# A helical minibinder against a Brevibacterium TetR-type protein

We start with a 90-residue helical minibinder and its target, an HTH tetR-type domain-containing protein from Brevibacterium.

Target sequence: MGRREQIVESSLLVVAESGLKGLTHRAADKRAGLAEGSTGNLFPRRDDLIRAILRRLEARDVASFAEAHASRVSSPDDLAALLAHGVEQMLAPEGETLTRVRFTMMLAYPQATEAFHARFLRTLEKVMVRAGVDDDVEERARAVSSCFDGFLFHALSVDPRPVDTKAVAGAFRVLLSGSQPNP

Starting design: SVFGSVNKLLAALPNDDEVKKEKKQIEDLLEFLEEALEAYADDDDVDEFIKVAKKIAKNVTTYVYENYLKDKGDEGKKLYDEAMAEAEAL

Here is the predicted structure of the unmutated complex.
Amino acid sequence: MGRREQIVESSLLVVAESGLKGLTHRAADKRAGLAEGSTGNLFPRRDDLIRAILRRLEARDVASFAEAHASRVSSPDDLAALLAHGVEQMLAPEGETLTRVRFTMMLAYPQATEAFHARFLRTLEKVMVRAGVDDDVEERARAVSSCFDGFLFHALSVDPRPVDTKAVAGAFRVLLSGSQPNP
Amino acid sequence: SVFGSVNKLLAALPNDDEVKKEKKQIEDLLEFLEEALEAYADDDDVDEFIKVAKKIAKNVTTYVYENYLKDKGDEGKKLYDEAMAEAEAL
């Protein structure tokens, strides 16, 4: 792991542990176990560090969206299972720090995070159509996205219970259900 | 296109309906990756996206070769080798 990556990973931990106000060059240096000035050398301004954090979050999202595009999803049940797996992965130990920082950054920098939210919705809409969900696709995608974030946010804050993947998939199944018109 | 050789490998796929669906899925994936790379082309942190794109391009190339092109002999192998080299050079 290079020095730049080490500093970005340590900065993610600072934000997750102490919030965005706790993120300083000194805090990042200390959390990384680096000499004073190490972060400032690679990230002269705090905004440079903020931008690097946003890119790190976006890189995870790109990987997740690519996996969704590649998944063999042919039914709403398949898509519900994929989404539930996504919730589980983002709450796993190796994903939790990024997920905590994601919510912090969405609230603090909504314009900077708007683009990858739009990519999430576009990816979800394409996968929904492939899965046979072809009515109210845009509205359903927004509902699913809200539900996805709700599961993550509650698990990281007010409802820290182990993920019940089947129950989570059930909730997504309801949002993805297209009722056929009655004969 | 940064995925010219991968697209050439995809063009060698059979034309039956199930394969067409899978080809479209892979094409959508490659289009998504290209858009992501393009959005951050001048960013100091574009390497994060290149790592993802490289891994996925290699996985797609291997999947297509193993499932559809392995019986095409030298032609299939050449398409595979060109796509893998392209992915590595990203």

The binder lays its second and third helices against a largely helical face of the target. In the middle, binder L29, F32, A36, F49 and V52 cover a patch formed by target V62, A63, F65, A66 and H69. At one end, binder Q25 and E22 reach the target's stretch from H69 to R72. At the other, binder Y40, D43 and D45 meet target R4, R55, E58 and R119.

Nobody has measured binding here: every structure and effect is a computer prediction. Each design adds substitutions to the best binder so far, which we call the parent.

## The rim and flanks

We first assess Q25D/K51H, and the binder is predicted to underperform its parent by a wide margin. In the parent, Q25 hydrogen-bonds to the backbone of target H69, A70 and S71, while K51 pairs with target E5. Aspartate is shorter than glutamine and cannot donate those bonds, which may matter, but the model finds no reliable pose to inspect.

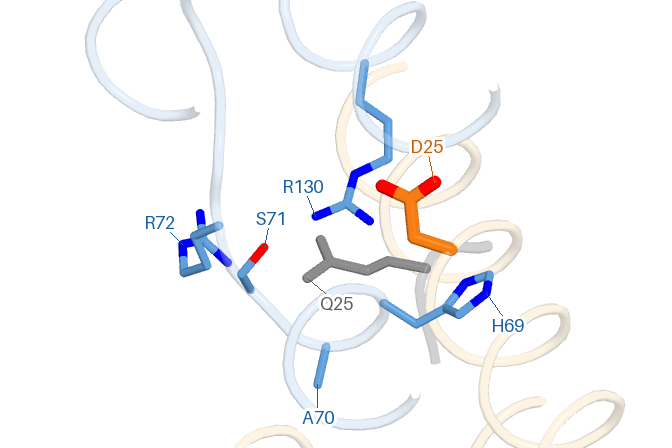
Binder Q25D near target H69, A70, S71, R72 and R130, with the old side chain gray, the new one orange and target residues blue. Only one of the repeated predictions is pictured each time, with dashes for its possible hydrogen bonds; the description keeps to bonds found in a majority of the models.

Variant Y40F/V52I gives a predicted gain in affinity and becomes the parent. Without its hydroxyl, binder residue 40 gives up hydrogen bonds to target E58 and R119, but the ring packs against both and against R55. Binder I52 keeps valine's contacts with target V62 and A63. Those hydrogen bonds seem dispensable, though we cannot divide the credit between the substitutions.

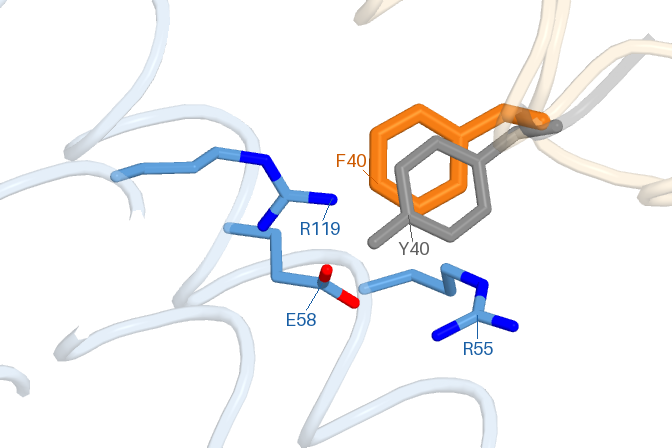
Binder Y40F beside target R55, E58 and R119.

Following A39M/I56Y, the binder is expected to bind more tightly, so we carry both forward. Binder M39, like the alanine, only grazes target R119. The visible change is at binder position 56: isoleucine hardly reached target A66, whereas tyrosine lies across A66, E67 and A70. Alanines leave a helix surface open, and a broad ring plausibly covers it well.

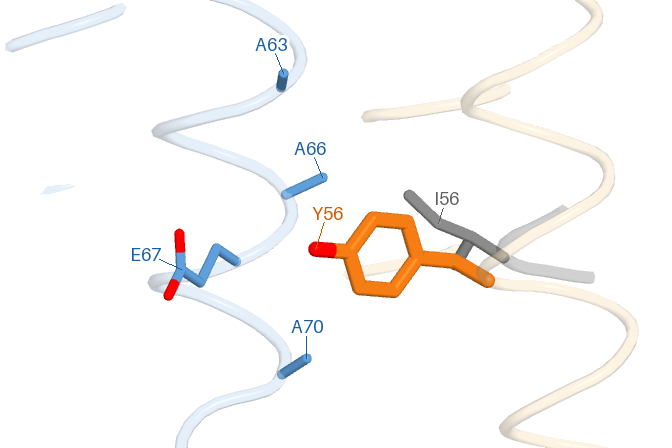
Binder I56Y with target A63, A66, E67 and A70.

## The central patch

Next we evaluate F32M/F40S, which is predicted to bind about as strongly as the parent, so the parent stays. Binder M32 retains the ring's contacts with target V62, F65, A66 and H69, and adds R119. S40 loses most of its packing, while binder E35 gains salt bridges to target R119 and R122, perhaps compensating.

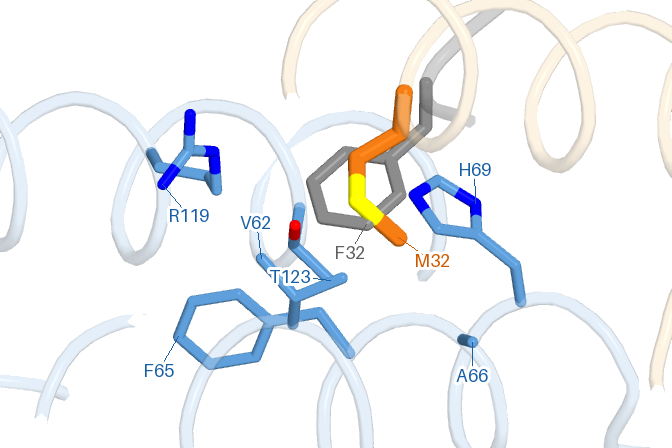
Binder F32M among target V62, F65, A66, H69, R119 and T123.

With V6I/F32L, the binder falls far below the parent in the prediction. Binder position 6 makes no lasting target contact before or after. L32 still touches target V62, F65 and A66 but misses H69, and binder E22 loses its salt bridge to target R72. Leucine may be too short to span the patch, although an indirect effect of V6I remains possible.

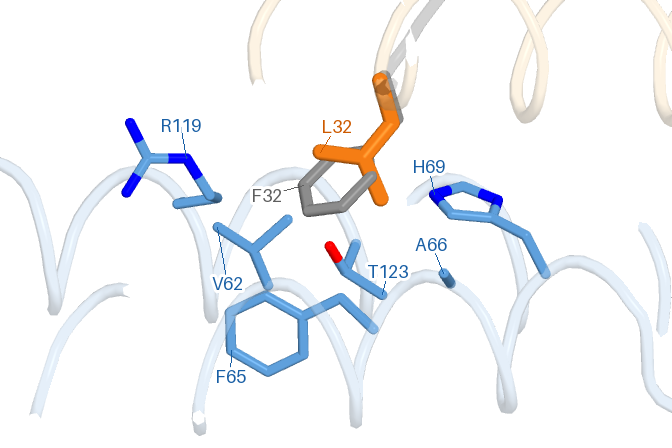
Binder F32L facing target V62, F65, A66, H69, R119 and T123.

Variant L29M/F32L shows a large computed loss in affinity. The parent's L29 and F32 sit a turn apart and share target A66 and H69, so both substitutions disturb the same surface. No dependable pose emerges, leaving the new contacts unknown.

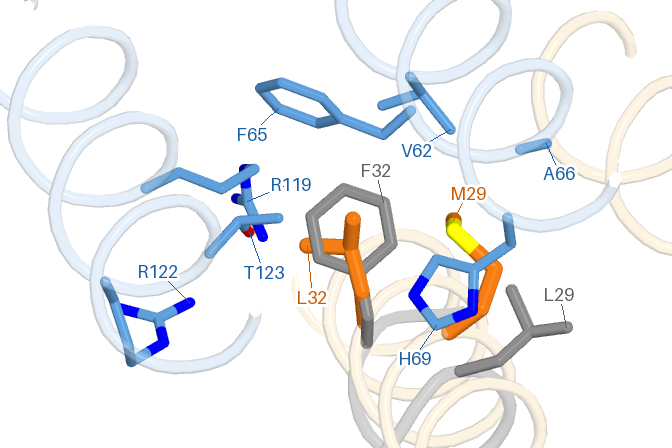
Binder L29M/F32L near target V62, F65, A66, H69, R119, R122 and T123.

## Around target R55 and A59

Following Q25E/F49Y, we expect much weaker binding. Binder E25 still rests on target R130 but loses all of glutamine's backbone hydrogen bonds, as expected when a carboxylate replaces an amide donor. Binder Y49 gains a hydrogen bond to the backbone of target R55 and keeps A59 and V62, but leaves E58. Either substitution could be responsible.

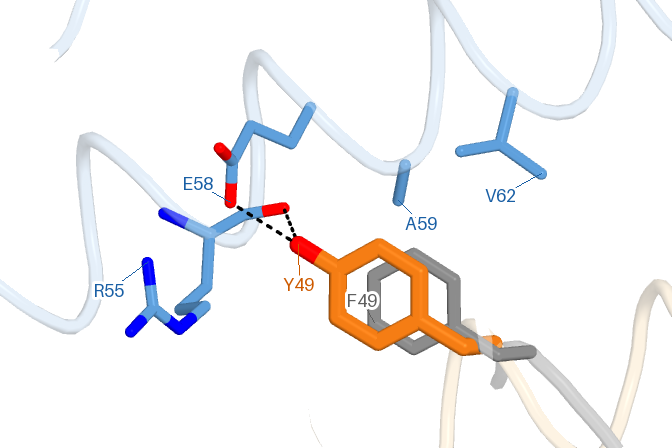
Binder F49Y beside target R55, E58, A59 and V62.

When we assess D43E/F49L, the binder is predicted to underperform the parent. Binder E43 keeps the salt bridge to target R55 but no longer packs against it. The smaller L49 holds target A59 and V62 and loses E58. Thinner packing at both positions is a plausible cause.

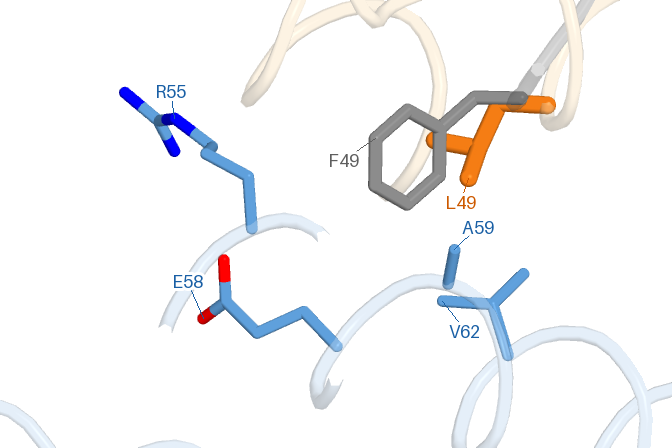
Binder F49L beside target R55, E58, A59 and V62.

## The aromatic side chains

Variant F32L/Y56I brings a steep drop in predicted affinity. This time binder L32 reaches target H69 and R119 but misses V62, again covering only part of phenylalanine's footprint. Binder I56 gives up target E67 and A70 and just brushes A66.

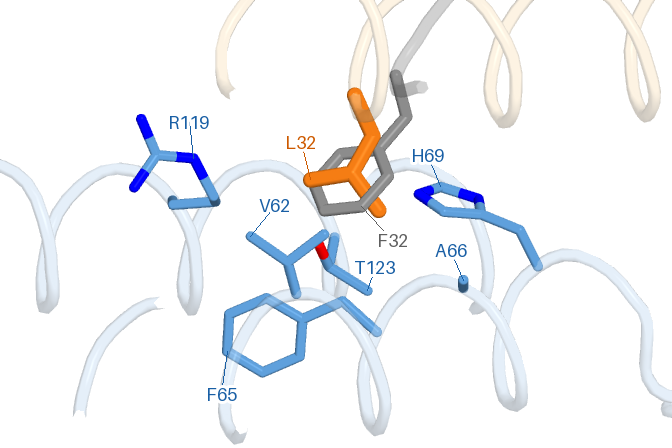
Binder F32L with target V62, F65, A66, H69, R119 and T123.

We evaluate F32V/Y56Q, and it is modelled to bind far more weakly than the parent. Binder V32 retains only target A66, and Q56 merely skims target A70. Losing both rings probably leaves too much of the target helix uncovered.

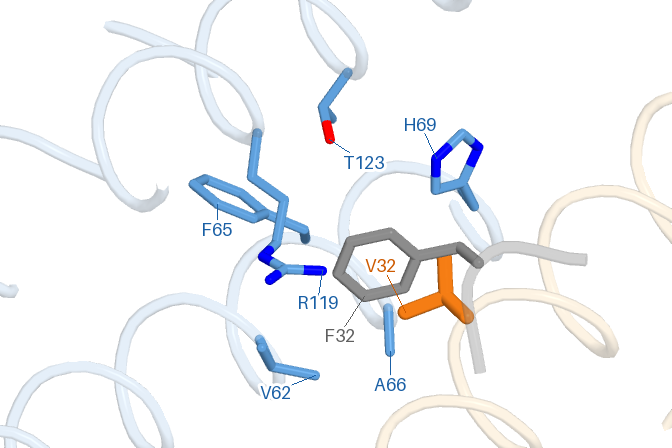
Binder F32V opposite target V62, F65, A66, H69, R119 and T123.

Following F40W/Y56I, the binder is expected to hold on much less tightly. Binder W40 keeps its packing on target R55 and E58 and adds a hydrogen bond to E58. Binder I56 again lets go of target E67 and A70. That recurring loss points toward position 56, though tryptophan's bulk may contribute.

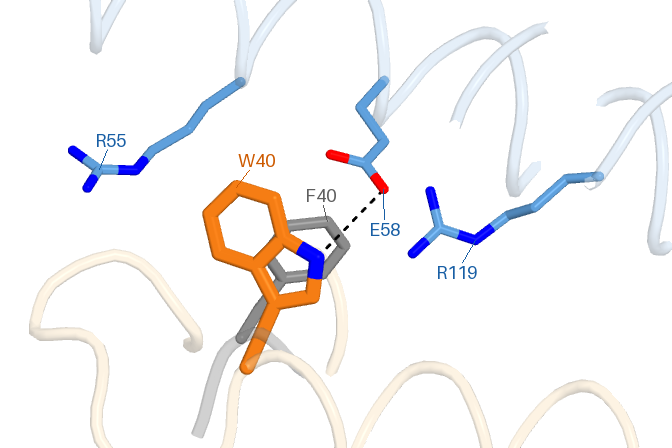
Binder F40W near target R55, E58 and R119.

E31Q/F40M is predicted to perform much like the parent and is not carried forward. Binder E31 had only a marginal contact with target K126, which Q31 drops. M40 packs on target R55 and E58 as phenylalanine did, suggesting that this site does not need a ring.

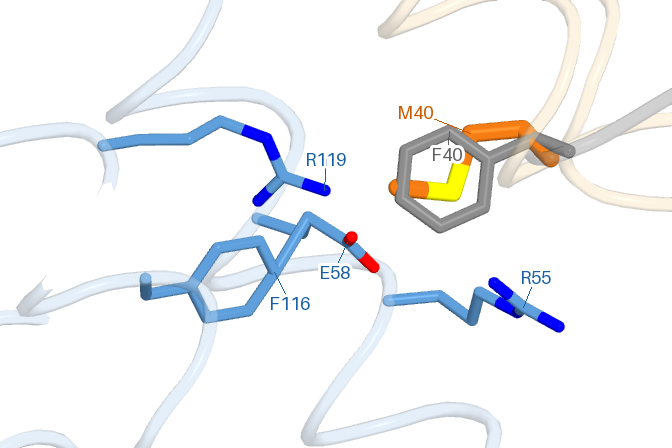
Binder F40M with target R55, E58, F116 and R119.

## The ends of the interface and the face of helix 2

Variant Q25H/D45Q yields a computed gain in affinity and becomes the parent. Binder H25 keeps the hydrogen bond to the backbone of target H69, loses those to A70 and S71, and now hydrogen-bonds to R130 as well as packing on it. Histidine can both donate and accept, which may suit this spot. Binder Q45 surrenders the salt bridge to target R4 and its packing on R55, while binder M39 settles against target R55 and E58. We cannot say which substitution drives the gain.

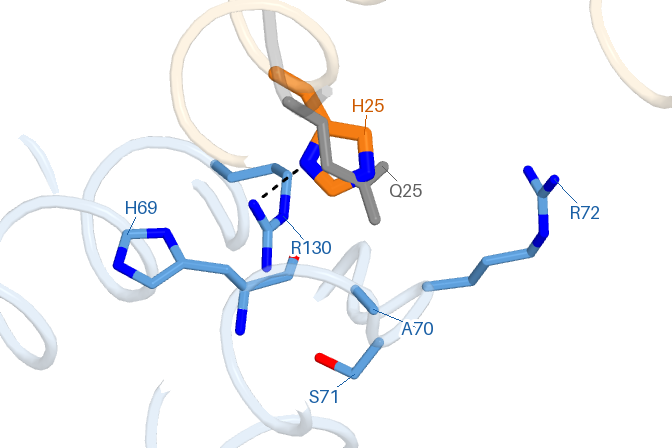
Binder Q25H beside target H69, A70, S71, R72 and R130.

After A36Y/D44E, predicted binding is much weaker. Binder A36 scarcely touched target V62, whereas Y36 packs on V62 and R119 and hydrogen-bonds to R119. Binder E44 gains a salt bridge to target R4. However, binder F32 loses target R119, and M39 loses target R55 and E58. The tyrosine may be crowding out its neighbors.

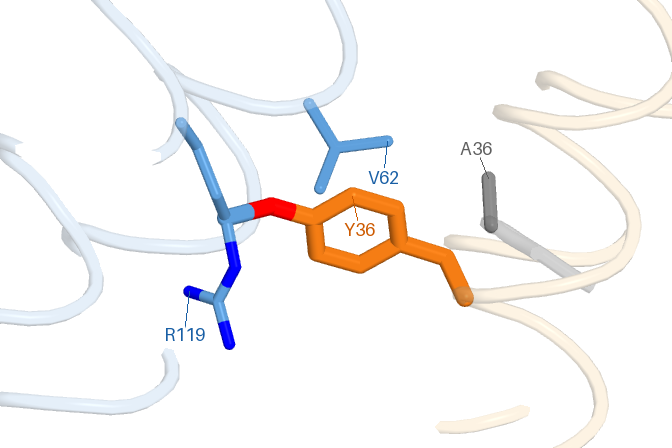
Binder A36Y with target V62 and R119.

We evaluate F32M/F40T, which is predicted to bind far more weakly than the parent. The pose shifts: binder M32 keeps only target V62 and R119, and T40 loses phenylalanine's hold on target R55, E58, A59 and V62. The similar F32M/F40S was tolerated in an earlier parent, so the difference could lie in threonine's branching or in the changed background. The contacts do not settle it.

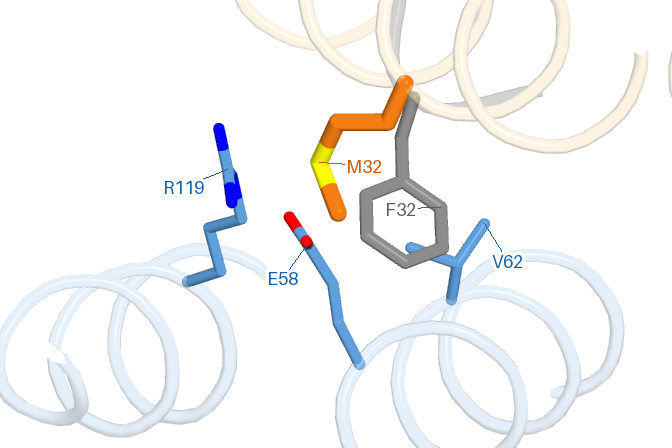
Binder F32M near target E58, V62 and R119, with the old binder laid onto the new pose.

## What this target wants

The best design combines Y40F/V52I, A39M/I56Y and Q25H/D45Q. It is predicted to bind far better than the starting design, with a confidently modelled interface.

Final design: SVFGSVNKLLAALPNDDEVKKEKKHIEDLLEFLEEALEMFADDDQVDEFIKIAKKYAKNVTTYVYENYLKDKGDEGKKLYDEAMAEAEAL

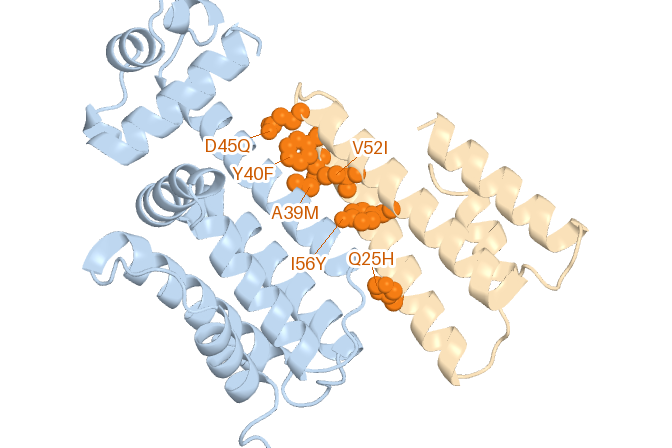
The final complex, with the target pale blue, the binder pale orange and side chains that differ from the start as orange spheres.

The predictions favor broad coverage of the target helix from R55 to A70. On the binder, that means phenylalanine at 32 to span target V62 through H69, tyrosine at 56 over target A66, E67 and A70, and phenylalanine at 49 against target A59 and V62. Binder L29, M39 and I52 fill in around them. Position 40 suits phenylalanine or methionine, with no apparent need for a hydrogen bond.

At the rim, they favor a hydrogen-bond donor at binder position 25, histidine or glutamine, facing the target backbone around H69. Binder E22, D28 and D43 supply salt bridges to target R72, K126 and R55.

They disfavor designs with an acid at binder position 25, leucine or valine at 32, a smaller side chain at 56, or a bulky ring at 36. Because the substitutions came in pairs, each of these preferences remains an inference.